The starting design is a nanobody of 126 residues, modelled against an Hpt domain-containing protein from Sharpea. It sits on a mostly helical surface of the target and holds on with its CDR2 and CDR3 loops. We have no binding measurements here: every structure and every outcome comes from computational prediction.

The target sequence: MKREDCILHGINYDDGVHRVVDNEELYQHFLKIFPQDPSYYELVNALASKKAEEAFQAAHKLKGVAANLSLDALYKPVCILVEELRRHDLSHIDQSFPPVKKAYVDIVDFITHSS

The starting nanobody: QVQLVESGGGLVQAGDSLRLSCAASGRPLSEYNVGWFRQALGKEREFVAVIRWIGGFTYYTDSVKGRFTISRDNAKNTVYLQMNSLKPEDTAVYYCARWEPGNLLAFLRLGEIDYWGQGTQVTVSS

Predicted complex (target, then binder):
């Protein structure tokens, strides 16, 4: 995956490499396995079942992964959703979840189709 | 109360093998990232190996790659470090640690590690 392409897809590449102490190969490896992280689908399942605590735990894990990998486009909307779920407030999901879904799908599609 | 207990250390000769064990009480280690760290006398604690809570992902510091293997036995709630072809520079206190699944990079920032074991001494004589 090229730096410029990552940036175009909302991945803060320079920050990500810095977080792994400038080990670019390790950062690329973690990006490549990101689609295997189950946190997004755990979140979707918990929201569908209206299990607020489970949804919070899944969203909090996804936020942590997005922060650690500098997936800024995903991190920003996940932060909003996490704070609502921390309060067990499911009344705004129709507004707060779609940006998370869009960012997740865009990043996963990019990673999956990169050589 | 969560406790991590390391065992299997000892004094060995260069070229020998040892297997370290990290047994946990409380929540299953399969729900956490688990890692082995080591601290030689007069040096800072350093990352050795990590096993991710899901997906079977493992990662090793360069100096042990190919010689050490981290694994887990969920039935025994135990994580292992198989250390082969030991060298005098492997001499250290070895610590087991665990941390939250979402904090993928905590092994690079020791202050973010939630729970540490008490450590087990490994001494490799030349």
């Amino acid at each position: 995956m090229k730096r410029e392409d990552c940036i175009l897809h909302g991945i803060n590449y320079d920050d990500g490499v810095h977080r792994v102490v400038d080990n670019e190969e390790l950062y690329q490896h973690f990006l490549k396995i990101f689609p295997q992280d189950p946190s997004y689908y755990e979140l979707v399942n918990a929201l569908a079942s209206k299990k607020a605590e489970e949804a919070f735990q899944a969203a909090h894990k996804l936020k942590g992964v997005a922060a650690n990998l500098s997936l800024d486009a995903l991190y920003k909307p996940v932060c909003i959703l996490v704070e609502e779920l921390r309060r067990h407030d499911l009344s705004h999901i129709d507004q707060s979840f779609p940006p998370v879904k869009k960012a997740y799908v865009d990043i996963v599609d990019f990673i999956t189709h990169s050589s | 109360q969560v406790q991590l207990v390391e065992s299997g250390g000892g004094l060995v000769q260069a070229g020998d093998s040892l297997r370290l064990s990290c047994a946990a009480s409380g929540r299953p280690l399969s729900e956490y990232n688990v890692g082995w760290f080591r601290q030689a006398l007069g040096k800072e604690r350093e990352f050795v190996a990590v096993i991710r809570w899901i997906g079977g992902f493992t990662y090793y510091t360069d100096s042990v790659k190919g010689r050490f293997t981290i694994s887990r036995d969920n039935a025994k709630n135990t994580v292992y470090l198989q250390m082969n072809s030991l060298k005098p520079e492997d001499t250290a206190v070895y610590y087991c640690a665990r941390w939250e699944p979402g904090n993928l990079l905590a092994f690079l920032r020791l202050g973010e590690i939630d729970y540490w074991g008490q450590g087990t001494q490994v001494t490799v004589s030349s």

Residues are numbered sequentially along each chain, without an antibody numbering scheme. In CDR2, R52 forms a salt bridge with the target's D37, while W53 and I54 lean on the target's P38. The nanobody's F57 covers target residues H29, F30 and I33, and its Y59 meets the target's L26. In CDR3, L104, L105 and L108 rest on a patch that includes the target's V20, F30, V65 and L69. Each variant is built on the working design, meaning the best one so far, and is compared with it.

We begin in CDR2 with W to S at position 53, and the variant ranks lower. The tryptophan lies against the target's P38, a common pairing of a flat aromatic face with a proline ring. Serine is probably too small to supply that surface, and the model no longer places the nanobody with confidence.

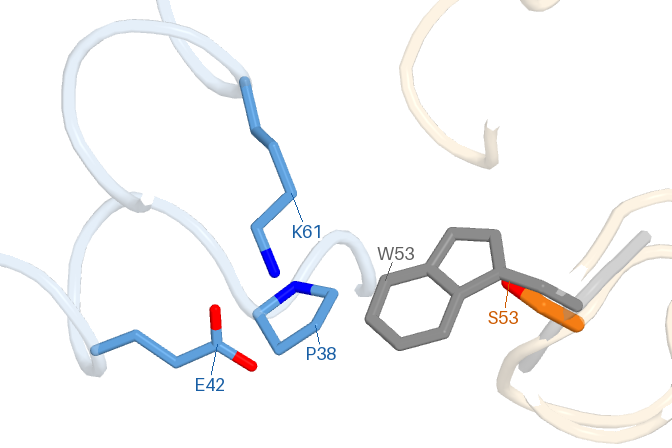
W to S at position 53 near the target's P38, E42 and K61, with the old side chain in gray, the new one in orange and target residues in blue. In every panel, a dashed line is a polar contact in that particular model; the description keeps to bonds found in a majority of the models.

In CDR3, L to Y at position 108 is a predicted loss. Leucine makes a simple hydrophobic contact with the target's V20. Tyrosine is longer, stiffer and polar at its tip, and may be awkward to fit in this design, but the variant yields no reliable pose in which to check.

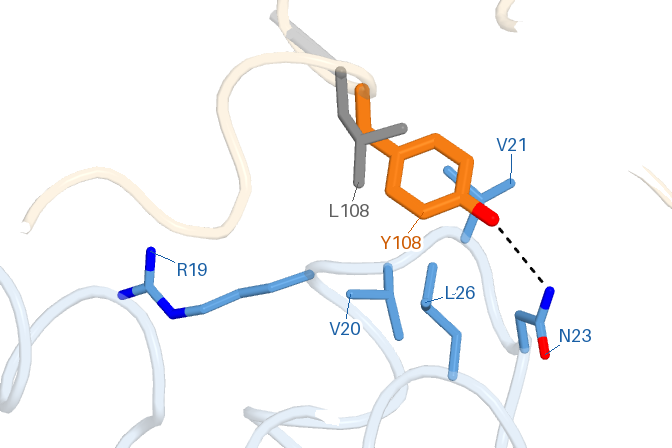
L to Y at position 108, with the target's R19, V20, V21, N23 and L26.

One residue earlier, F to S at position 107 is expected to reduce affinity. The phenylalanine only grazes the target's F30, yet without it the placement becomes uncertain. So light a contact hardly explains the result. The ring may also help CDR3 keep its shape.

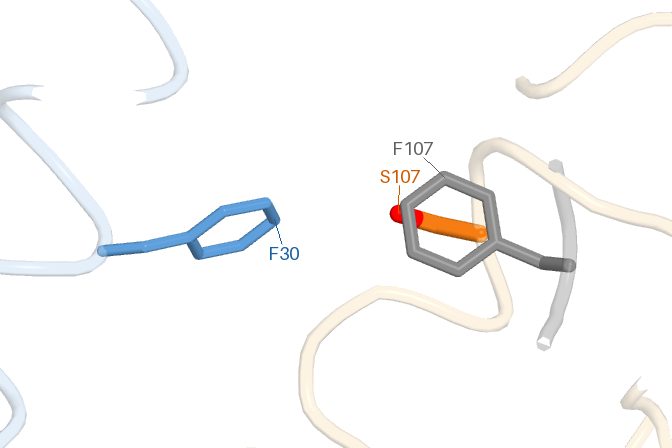
F to S at position 107, beside the target's F30.

Back in CDR2, Y to D at position 59 gives what is expected to be a weaker binder. The tyrosine rests on the target's L26, and the aspartate variant has no dependable pose. A short, charged side chain prefers water and is likely a poor partner for leucine.

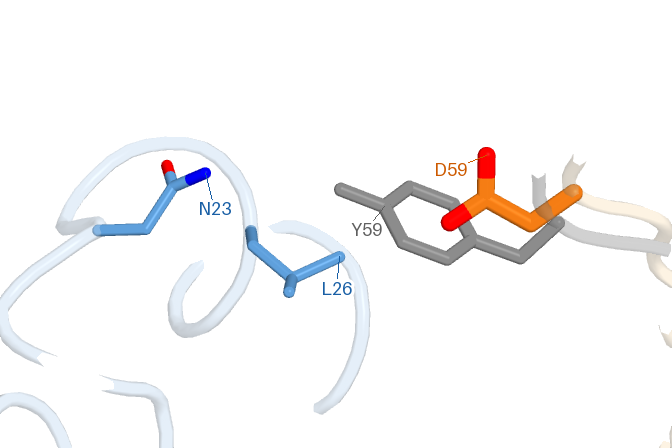
Y to D at position 59, with the target's N23 and L26.

The substitution G to R at position 102, in CDR3, ranks lower. The glycine comes close enough to the target's V65 for their backbones to share a hydrogen bond. Adding a long side chain may hinder that approach, although the modelled complex is too uncertain to show how.

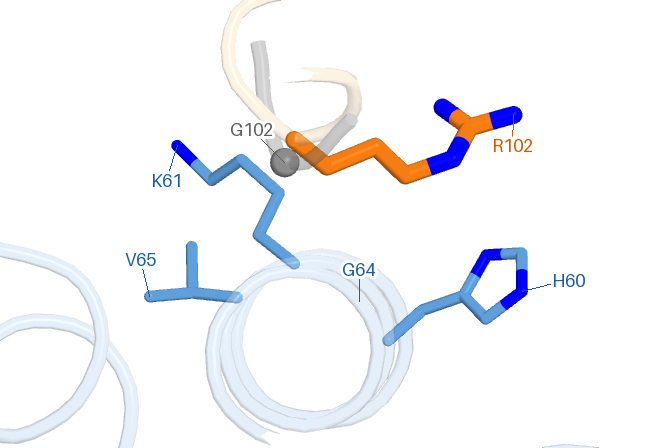
G to R at position 102, with the target's H60, K61, G64 and V65.

Next door, N to P at position 103 comes out as a predicted loss. The asparagine just brushes the target's N68, and with proline the model cannot settle on a pose. Proline restricts the backbone and lacks an amide hydrogen, so it may disturb a stretch of loop whose main chain bonds to the target.

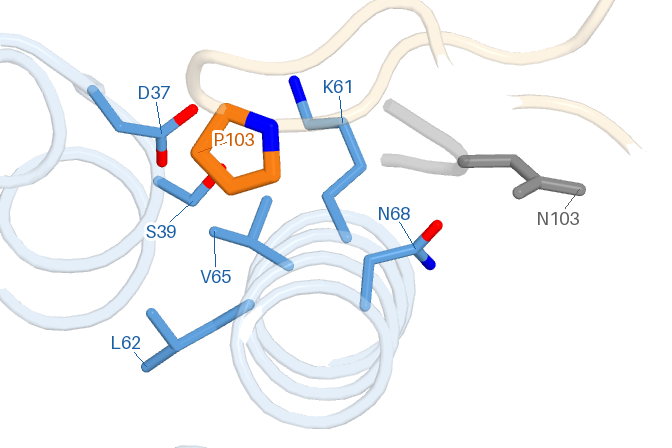
N to P at position 103, laid onto the earlier design's pose, with the target's D37, S39, K61, L62, V65 and N68.

Returning to CDR2, W to Y at position 53 is expected to enhance affinity. Tyrosine keeps the tryptophan's contact with the target's P38, and it also lies against the target's K61 and hydrogen bonds to its D37. Taken with the serine result, this suggests that the site suits an aromatic ring, especially one with a polar tip for the charged surroundings. Y53 joins the working design.

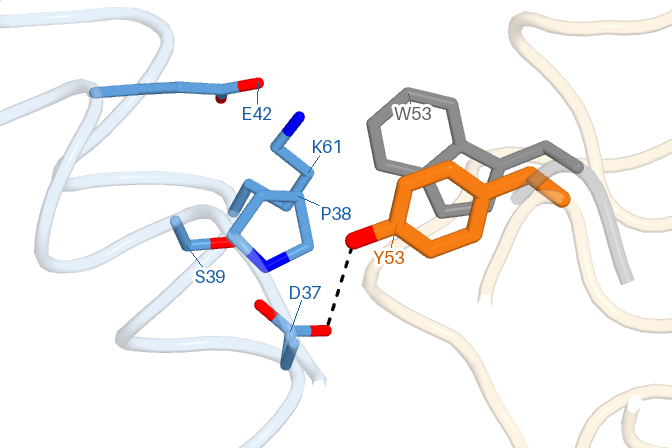
W to Y at position 53, with the target's D37, P38, S39, E42 and K61.

With L to D at position 105, in CDR3, the predicted loss is large. This leucine nestles among the target's R19, V20, F30 and N68, and its backbone hydrogen bonds to that same N68. The aspartate variant cannot be placed reliably. Even with an arginine nearby, stripping water from a carboxylate to set it against valine and phenylalanine is probably too costly.

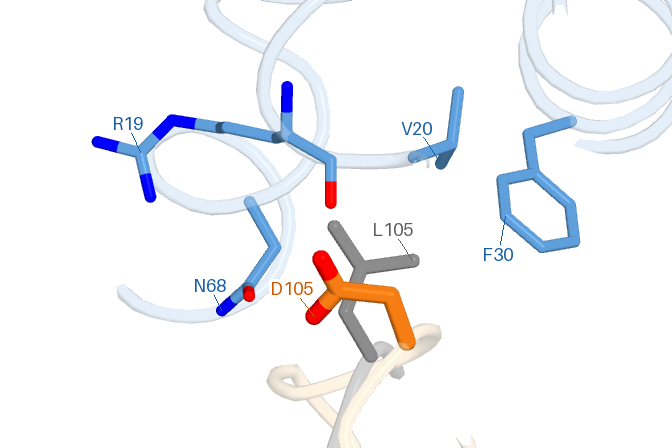
L to D at position 105, with the target's R19, V20, F30 and N68.

At the neighboring residue, L to I at position 104 ranks higher. Isoleucine keeps the leucine's contacts with the target's V65, N68 and L69 and reaches its F30 as well. The loop adjusts too: the nanobody's N103 gains a hydrogen bond to the target's N68, while the backbone of G102 loses one. The two side chains are the same size, so the benefit plausibly comes from how the branching fits this hydrophobic patch. I104 is carried forward.

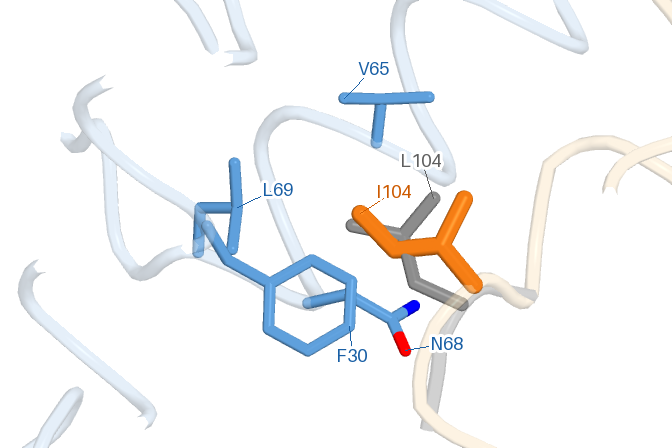
L to I at position 104, with the target's F30, V65, N68 and L69.

Also in CDR3, G to E at position 102 is expected to make a weaker binder. Glutamate lies against the target's K61 and G64, and the backbone at positions 102 and 104 now bonds to the target's N68. However, the backbone bond to the target's V65 disappears, the nanobody's P101 leaves K61, and its N103 and R109 lose hydrogen bonds to the target's N68 and R19, respectively. Since long side chains of either charge rank below glycine, the likelier problem is space or backbone geometry.

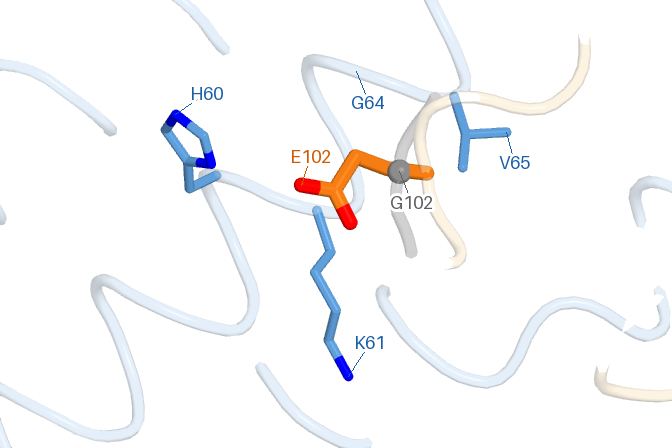
G to E at position 102, with the target's H60, K61, G64 and V65.

The next variant combines Y to N at position 53 in CDR2 with I to N at position 104 and L to V at position 105 in CDR3, and it ranks far lower. No trustworthy pose remains. In the working design at this stage, Y53 touches the target only lightly, whereas I104 and L105 sit against the hydrophobic surface around the target's F30. Making one of that pair polar and shortening the other could well undo the packing, but the blame cannot be assigned to any single substitution.

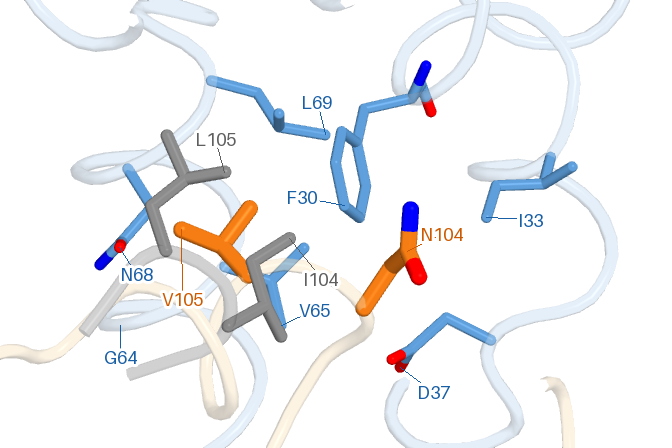
L to V at position 105 and I to N at position 104, laid onto the earlier design's pose, with the target's F30, I33, D37, G64, V65, N68 and L69.

Further along CDR3, R to S at position 109 is a predicted loss. The arginine's charge lies near that of the target's R19 in the starting design, which might look like a liability. In the working design, though, it hydrogen bonds to the backbone of R19, and serine makes no lasting contact in its place. A bond to the target's N68 also shifts from the nanobody's N103 to its I104 backbone. The arginine's reach seems to be worth any repulsion it brings.

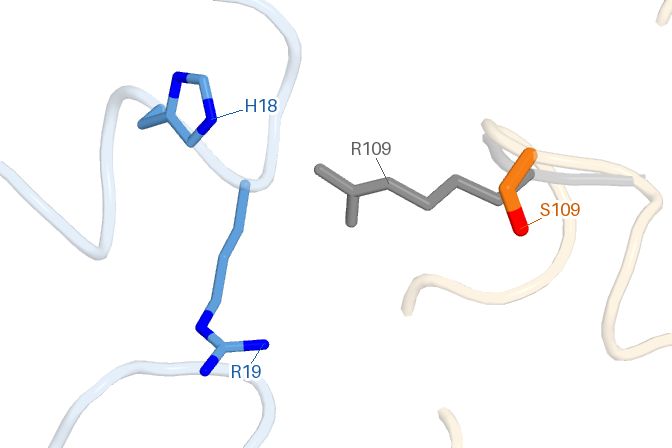
R to S at position 109, with the target's H18 and R19.

L to Y at position 108 now comes up again, on a design carrying Y53 and I104, and it ranks lower. This time there is a pose to inspect. Tyrosine keeps the contact with the target's V20, extends to its L26 and hydrogen bonds to its N23. The nanobody's F107 also reaches L26, and the I104 backbone bonds to the target's N68. These additions do not explain the outcome, and they show that a busier interface need not rank higher.

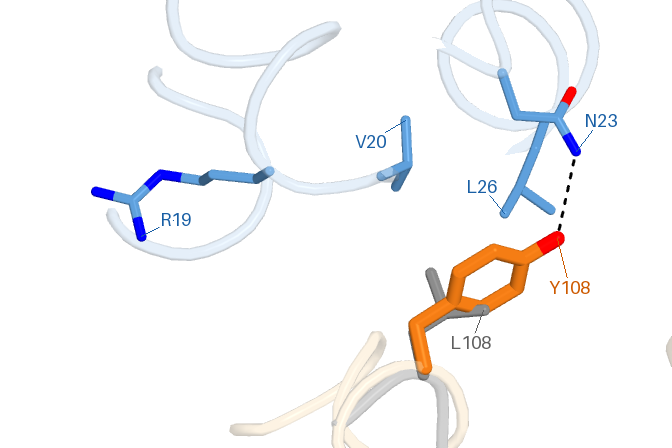
L to Y at position 108, with the target's R19, V20, N23 and L26.

In CDR2, R to L at position 52 brings a predicted gain. The salt bridge to the target's D37 goes, and leucine settles against the target's F30 instead. The nanobody's I54 shifts from the target's P38 to its Q36, and R109 loses its bond to the target's R19 backbone. A salt bridge must repay the cost of taking both charges partly out of water, so nonpolar packing may be the better bargain here. The working design takes on L52.

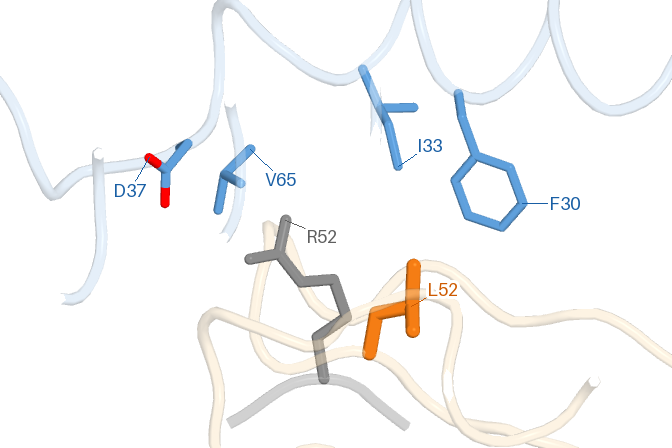
R to L at position 52, with the target's F30, I33, D37 and V65.

P to F at position 101, in CDR3, is expected to reduce affinity sharply. Both residues lie against the target's K61, so the visible damage is elsewhere: the nanobody's Y53 loses K61, and its I104 comes away from the target's V65 and N68. Proline may hold the loop in a shape that seats I104, or the bulkier phenylalanine may push the surfaces apart.

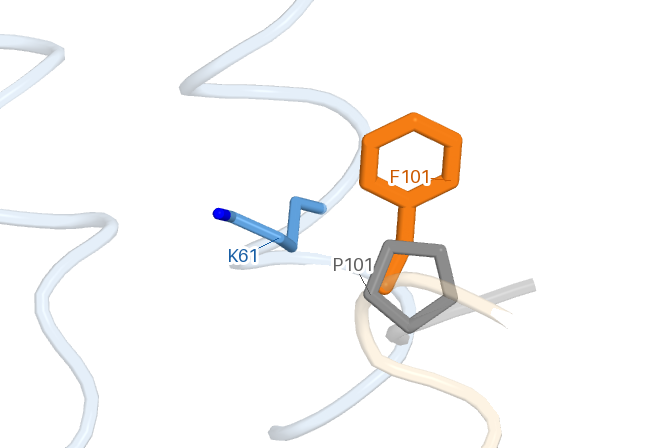
P to F at position 101, beside the target's K61.

Another variant brings together I to F at position 54 and G to A at position 55 in CDR2 with L to Y at position 108 in CDR3, and it is expected to be a stronger binder. F54 keeps the isoleucine's contacts with the target's I33, Q36 and D37 and adds P38. Where glycine merely skims the target's Q36, A55 rests on both Q36 and I33. Y108 spreads from the target's V20 to its V21 and L26.

Fuller coverage of the surface around the target's I33 is a plausible reason, but none of these substitutions can be credited separately. Y108 ranks lower both times it is tried alone, so it may depend on the changed CDR2 or simply be offset by it. All three are kept.

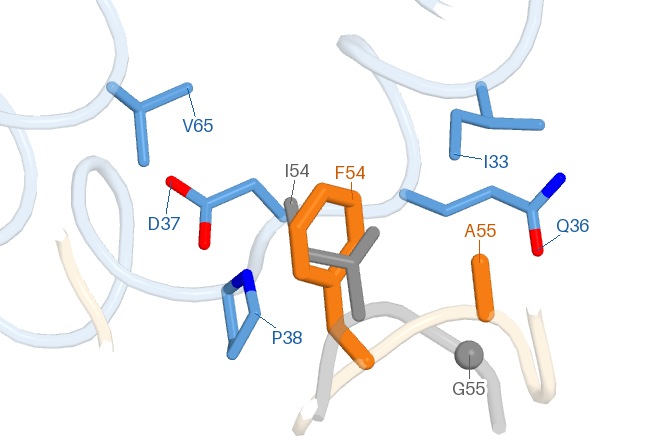
I to F at position 54 and G to A at position 55, with the target's I33, Q36, D37, P38 and V65.

That variant is the best overall. It carries L52, Y53, F54, A55, I104 and Y108, ranks far higher than the starting design and has a confidently predicted interface.

The final nanobody: QVQLVESGGGLVQAGDSLRLSCAASGRPLSEYNVGWFRQALGKEREFVAVILYFAGFTYYTDSVKGRFTISRDNAKNTVYLQMNSLKPEDTAVYYCARWEPGNILAFYRLGEIDYWGQGTQVTVSS

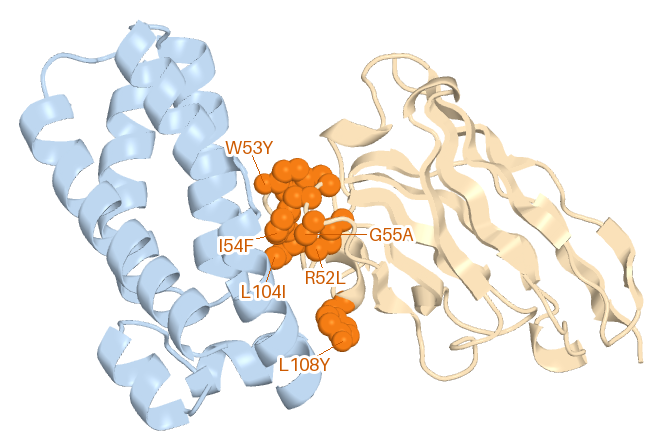
The whole final complex, with the target in pale blue, the nanobody in pale orange and the side chains that differ from the start as orange spheres.

For this target, the predictions favor a hydrophobic center built around its F30. The nanobody meets that residue with aliphatic side chains at positions 52, 104 and 105 and aromatic rings at 57 and 107, with I104 and L105 extending the cover to the target's V65, L69 and V20. Toward the edges, tyrosine is favored at 53, where it lies on the target's P38 and K61 and hydrogen bonds to its D37 and S39, and at 59, where it meets the target's L26 and N23. The nanobody's F54, A55 and Y108 are supported only as a set.

The predictions also favor keeping P101, G102 and N103, which appear to position the CDR3 backbone for bonding to the target's V65 and N68, along with R109, which reaches the target's N68 in the final model. They argue against aspartate at 59 or 105, serine in place of the rings at 53 and 107, bulky side chains at 101 or 102, and proline at 103.